Scientist: The target is an SLH domain-containing protein from Bacillota.

Target sequence: MLKALKRKALCWLVLTLALLEAAVPARADDAVLGRVGAGETPAPKEAHWAWAPAKALLDAGIGGAELRAALESETGLNRAITPLEWNAYVARAVGEEPGAGETGGRRYWLYAYTADEAGGGRSVVSRGYAAAGLAKIGNMYGFISGSGGALEHLRRFKDWGWLEEKGYAGPCEEMAAAGILTGYPDGTLRPEAPLTRGEAAALLKGWFEYWEKLQGKKRGRH

Starting binder: SENEMLNEEMEVVGYRILFVLRELIDAKVAKDPSNKEEMEEIFSQINKKVQKLIALYRDEEGDPKEIAEQIEQTAKDIISLTAELTALLQ

This is the structural model for those sequences.
Amino acid sequence: MLKALKRKALCWLVLTLALLEAAVPARADDAVLGRVGAGETPAPKEAHWAWAPAKALLDAGIGGAELRAALESETGLNRAITPLEWNAYVARAVGEEPGAGETGGRRYWLYAYTADEAGGGRSVVSRGYAAAGLAKIGNMYGFISGSGGALEHLRRFKDWGWLEEKGYAGPCEEMAAAGILTGYPDGTLRPEAPLTRGEAAALLKGWFEYWEKLQGKKRGRH
Amino acid sequence: SENEMLNEEMEVVGYRILFVLRELIDAKVAKDPSNKEEMEEIFSQINKKVQKLIALYRDEEGDPKEIAEQIEQTAKDIISLTAELTALLQ
């Protein structure tokens, strides 16, 4: 009985959303689309594997002083990104101001999907939470469905079950299918591991490239 | 599982409702700010109800009958508050 009521209440809110969306003017995504998709500077010889995506975020005005310093250090791109730093990158990437998400709509759900893991107060962001958060944000902007289907891309990884336990599997399936969320040579995703700054840069850059690819297909009509 | 899928879908829909309402409020206030404070108050209430609904969907420790009643009432409250806010957006 509880599950049947959950389905009914969900249907009511889906109908509410449909009515609201009919009132919204056609979505304009141009301010976000070009921000990160500019060409990448070739990495110096023997640079960290994430140097190029990190440089691209800095050149786009998305990264901050910590990312700039990380490019200059031997180990900086391997250090864990903080939740507020990650929120700032993602907010800037979508043309919003960083924030704690206290006051409404865009800032609240941006905070909820980037910095409020397990109710907040964490010093790190898990890889799975970050990937799921980007997928949910992509859904908000209309380029990620989030349905997941049979989860054929995620099920290839030994530790995909953590994503299902958290409710992240549907959102993350499309990220994996698109090659944005990738695994390690040992067949794992390590979704509970702390996200490093290098991984954060690569994840966000790949997410943007996916967005550009899909908007290019839509707007290759424009 | 189906339960986890429902929890995720409610979260997505709830946050999408807040996103769209913010777009509509900002557009209305830019043209006519006369009801700004009232719209913001109603939006704040909707936001709290959406957060409560998301938490209720994920509540595995409470009495299922009480959770079901709260889910139904909270969803009705969101619908009613949204209708009230929509009237101000006219």

Colleague: All structures and binding changes here are computational predictions, with nothing measured in the lab.

Scientist: What does Q51H do, in the binder's second helix?

Colleague: Predicted affinity is essentially unchanged, so the starting design remains the parent. Gln51 hydrogen-bonds to the target's Tyr108 and rests against it, while histidine finds no lasting partner. That contact appears dispensable.

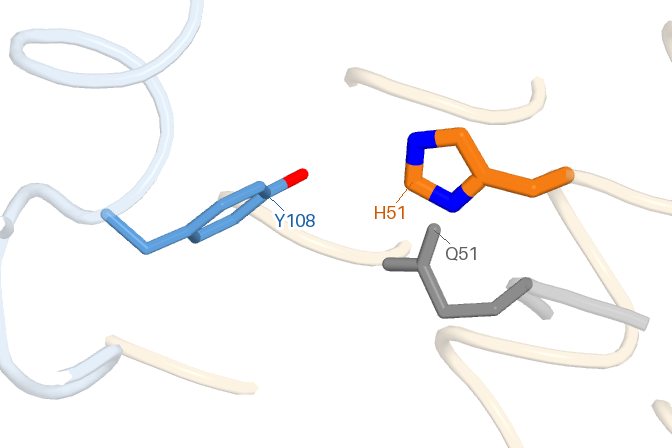
Q51H beside the target's Tyr108, with the old side chain gray, the new one orange and target residues blue. The close-ups each come from a single predicted structure, whose polar contacts are dashed; the description keeps to bonds found in a majority of the models.

Scientist: And E69G, in the third helix?

Colleague: It scores level with the parent and is not kept. Glutamate and glycine alike only graze the target's Leu5, so there is little to lose. The binder's Phe19 picks up the target's Tyr141, to no evident benefit.

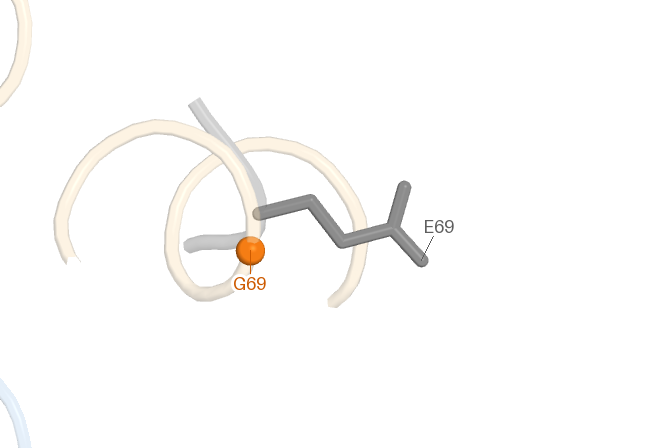
E69G, with no target residue close enough to be drawn.

Scientist: What about A75G, in the same helix?

Colleague: Computed binding goes down sharply, and the parent stays. Ala75 lies against the target's Trp12. Glycine removes that methyl group and tends to destabilize helices, either of which could matter. The variant has no reliable placement on the target, so its contacts cannot settle the cause.

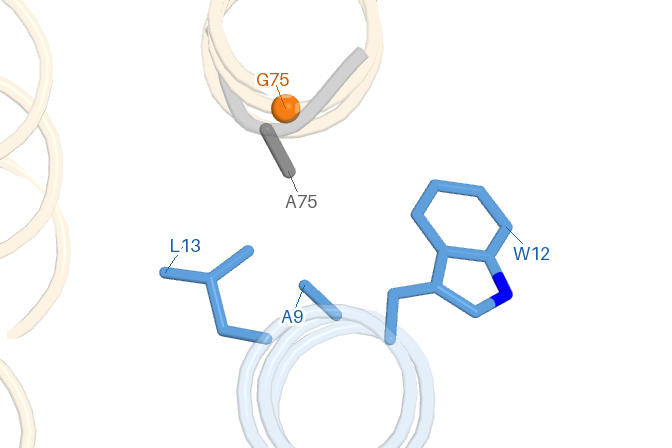
A75G laid onto the parent's pose, with the target's Ala9, Trp12 and Leu13.

Scientist: How does A27L/Q51H fare?

Colleague: Predicted affinity rises, and this becomes the parent. Ala27, in the first helix, had no stable contact, but leucine reaches the target's Pro25, Tyr108, Trp109 and Tyr113, a ring-rich patch suited to a hydrophobic side chain. His51 now hydrogen-bonds to the target's Glu164.

The binder also shifts. Its Tyr15 leaves the target's Tyr108 and Tyr113 for Leu151, its Phe19 gains the target's Asn139 and Pro171, and its Glu11 loses a salt bridge to the target's Lys136. Since Q51H alone was neutral, leucine is the likelier driver, though histidine may help in the new pose.

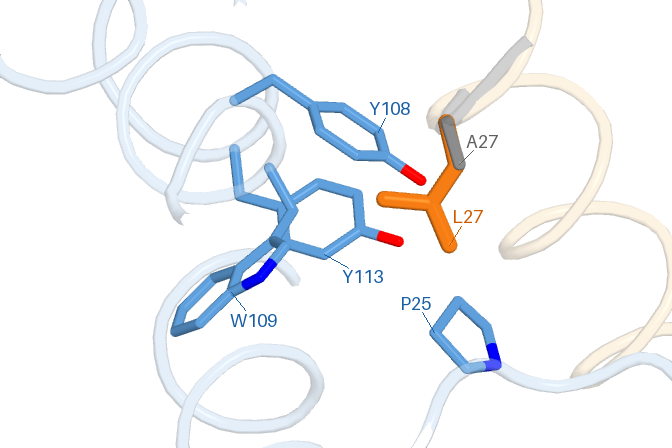
A27L, with the old binder laid onto the new pose, among the target's Pro25, Tyr108, Trp109 and Tyr113.

Scientist: What happens with E9V, early in the first helix?

Colleague: Computed binding holds steady, and the mutation is left behind. Valine sits against the target's Leu10 just as glutamate did. Presumably the carbon portion of either side chain is enough.

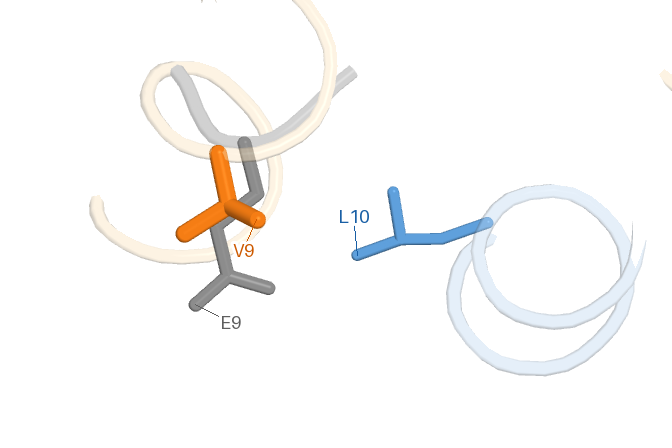
E9V next to the target's Leu10.

Scientist: And N3Q/V13W?

Colleague: That variant scores far below the parent and is dropped. Gln3 preserves asparagine's hydrogen bond to the target's Lys6. Trp13 keeps valine's contacts with the target's Leu10, Leu13 and Val14, adding Leu17 and a hydrogen bond to the Leu13 backbone. But the binder's Asn7, Met10 and Ile17 lose their contacts with the target's Lys6, Leu10 and Leu13, respectively. The bulky ring may disturb closely fitted helices, although the two mutations are not separated.

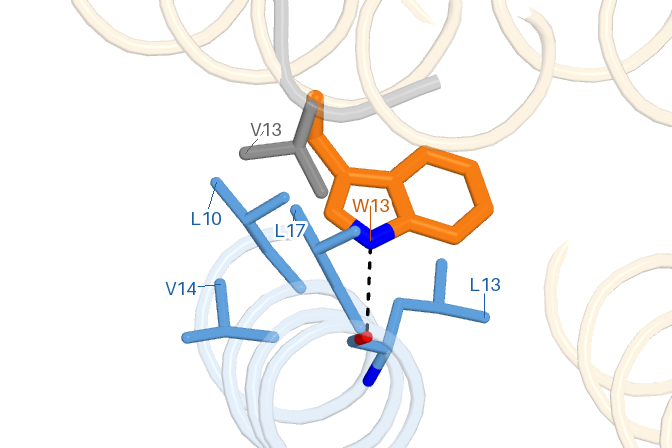
V13W against the target's Leu10, Leu13, Val14 and Leu17.

Scientist: How about V20N/L27Y?

Colleague: The pair is expected to reduce affinity, so the parent stands. Val20 nestles against the target's Leu20 and Glu21, which the polar asparagine only brushes. Tyr27 retains the target's Tyr108 but gives up Pro25, Trp109 and Tyr113. Both positions lose nonpolar packing, and either could account for the decline.

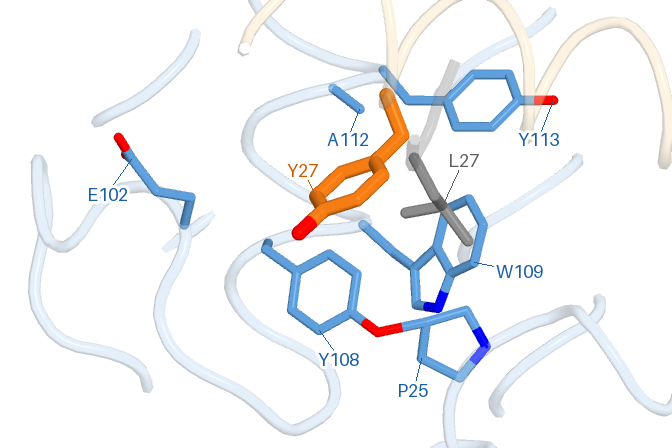
L27Y with the target's Pro25, Glu102, Tyr108, Trp109, Ala112 and Tyr113.

Scientist: What does E23A do, in the first helix?

Colleague: Predicted affinity is higher, making this the new parent. Glu23 only skimmed the target's Val24, Tyr113, Lys136, Asn139 and Met140. Alanine settles against Tyr113 and Lys136, and its backbone hydrogen-bonds to Tyr113. The binder's Ala30 and Lys36 also reach the target's Ala112 and Ala118. Glutamate formed no salt bridge despite the nearby lysine, so removing a poorly paired charge may allow a closer fit.

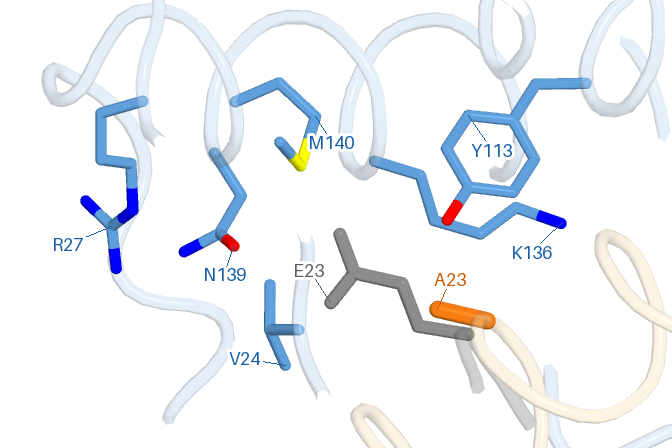
E23A among the target's Val24, Arg27, Tyr113, Lys136, Asn139 and Met140.

Scientist: And F43S/P64N, in the second and third helices?

Colleague: Computed binding goes down, and neither is retained. Phe43 lies on the target's Gly167, whereas serine makes no lasting contact. The binder's Asn47 and His51 also lose a hydrogen bond and packing, respectively, with the target's Glu164. Asn64 touches the target's Leu2 more than proline did. A loosened second helix is a plausible cause, but the proline replacement could contribute.

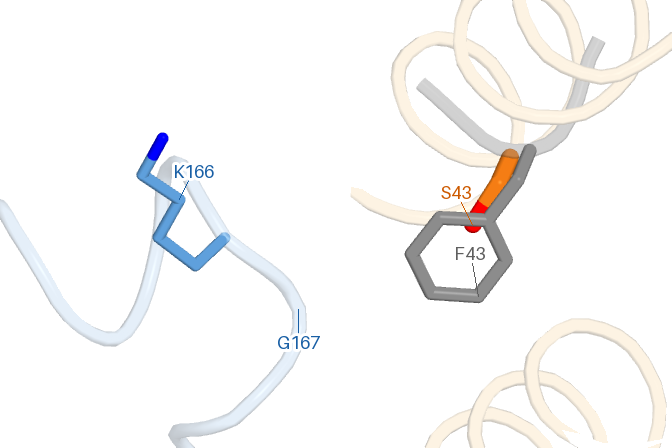
F43S near the target's Lys166 and Gly167.

Scientist: What comes of F19Y/V20E?

Colleague: Predicted affinity falls steeply, so the parent is unchanged. Phe19 fits among the target's Ala135, Lys136, Asn139, Gly146 and Pro171. The pose shifts, and Tyr19 instead meets the target's Arg27 and Trp109. Glu20 keeps valine's contact with the target's Leu20 and forms a salt bridge to Arg27, but sits near the like charge of Glu21. The binder's Tyr15 and Arg22 lose contacts too. The added hydroxyl, the added charge or both may be unwelcome in these snug sites.

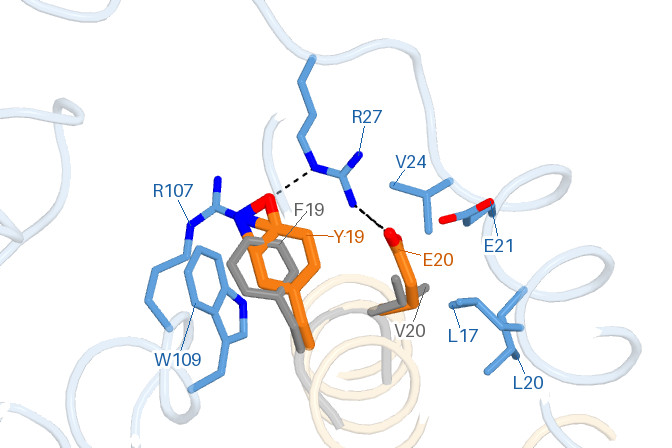
F19Y/V20E, with the old binder laid onto the new pose, near target residues including Leu20, Glu21, Arg27 and Trp109.

Scientist: What about A23M?

Colleague: Computed binding goes up substantially, and the variant takes over as parent. Methionine keeps the backbone hydrogen bond to the target's Tyr113 and the contact with Lys136, while its packing moves from Tyr113 to Asn139 and Met140. A flexible, uncharged side chain seems to fill space that alanine left empty, without glutamate's cost of shedding water. Elsewhere, the binder's Asn47 gains a hydrogen bond to the backbone of the target's Glu165, though the binder's Asp26 now approaches the target's similarly charged Glu117.

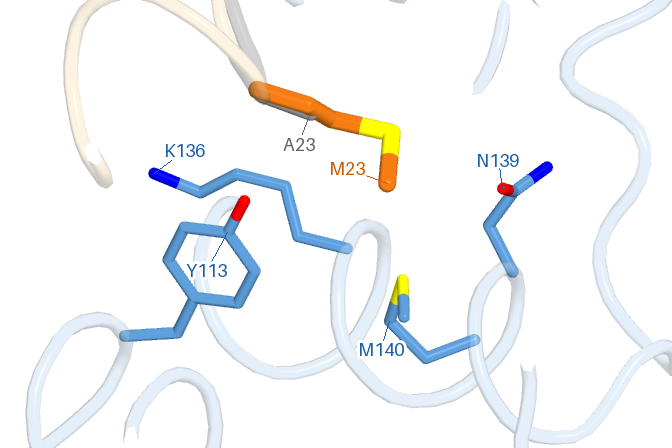
A23M with the target's Tyr113, Lys136, Asn139 and Met140.

Scientist: Does E2D change anything, at the binder's N terminus?

Colleague: It scores about the same as the parent, which stays. The shorter aspartate loses contact with the target's Lys3 but maintains the salt bridge to Arg7. Either acid appears to serve.

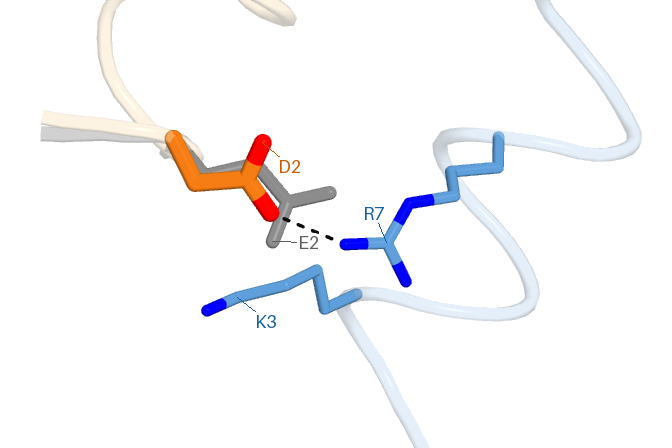
E2D beside the target's Lys3 and Arg7.

Scientist: And Y15K/F19T?

Colleague: Predicted affinity is much lower, and the pair is discarded. Tyr15 rested on the target's Leu151, and Phe19 occupied the site between the target's Ala135 and Pro171. Neither lysine nor threonine holds a contact. The pose shifts, and the binder's Arg22 loses the target's Lys166 and Tyr168. The rings probably help position the helix, though their separate shares are unknown.

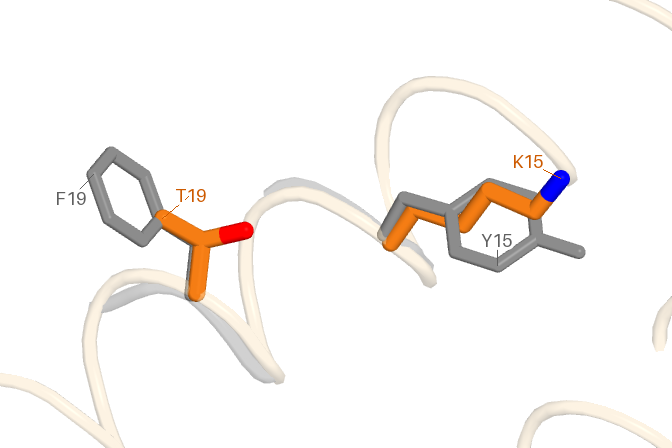
Y15K/F19T, with the old binder laid onto the new pose and no target residue close enough to be drawn.

Scientist: What does L27A do?

Colleague: It is expected to reduce affinity greatly, so leucine stays. Alanine touches only the target's Tyr108, losing Pro25, Trp109 and Tyr113. This single mutation isolates position 27 and supports the idea that leucine's reach across that patch mattered in the earlier pair.

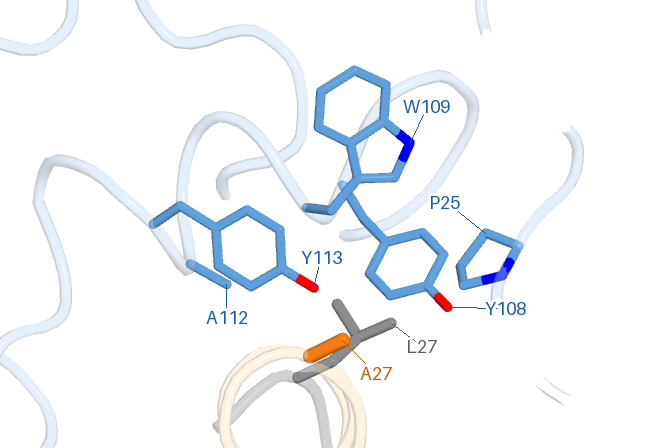
L27A with the target's Pro25, Tyr108, Trp109, Ala112 and Tyr113.

Scientist: And T82S, in the third helix?

Colleague: Predicted affinity hardly moves, and the parent is retained. Thr82 contacts the target's Thr16 and Leu20, while serine merely grazes Thr16. The lost methyl group seems to contribute little.

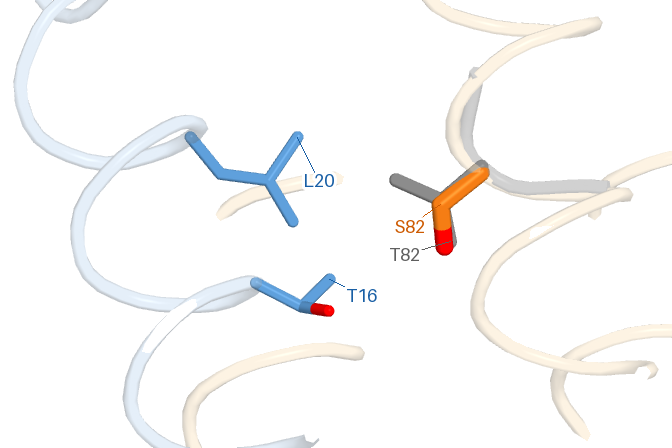
T82S near the target's Thr16 and Leu20.

Scientist: Which design is best overall?

Colleague: The one carrying E23M/A27L/Q51H relative to the start. Its predicted affinity is far higher, and its interface is modelled with confidence.

Final binder: SENEMLNEEMEVVGYRILFVLRMLIDLKVAKDPSNKEEMEEIFSQINKKVHKLIALYRDEEGDPKEIAEQIEQTAKDIISLTAELTALLQ

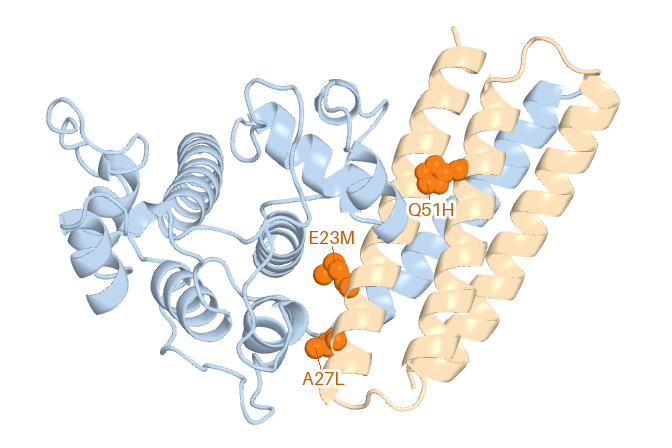
The final complex, with the target pale blue, the binder pale orange and side chains that differ from the start as orange spheres.

Scientist: So what does this target want from a binder?

Colleague: The predictions favor well-fitted hydrophobic side chains along the binder's first helix. The clearest cases are Leu27, spanning the target's Pro25, Tyr108, Trp109 and Tyr113, and Met23, reaching the target's Lys136, Asn139 and Met140. On the third helix, they favor keeping Ala75 against the target's Trp12.

With evidence only from paired mutations, they also favor compact, nonpolar binder residues at 13 and 20, facing the target's leucine-rich helix, and the rings of the binder's Tyr15, Phe19 and Phe43. Binder positions 2, 9, 51, 69 and 82 tolerate the replacements tried.

The things to avoid are glutamate at 23, alanine at 27 and glycine at 75, and probably bulk at 13 or polar groups at 19 and 20. In these models, a new hydrogen bond or salt bridge does not make up for disrupted packing.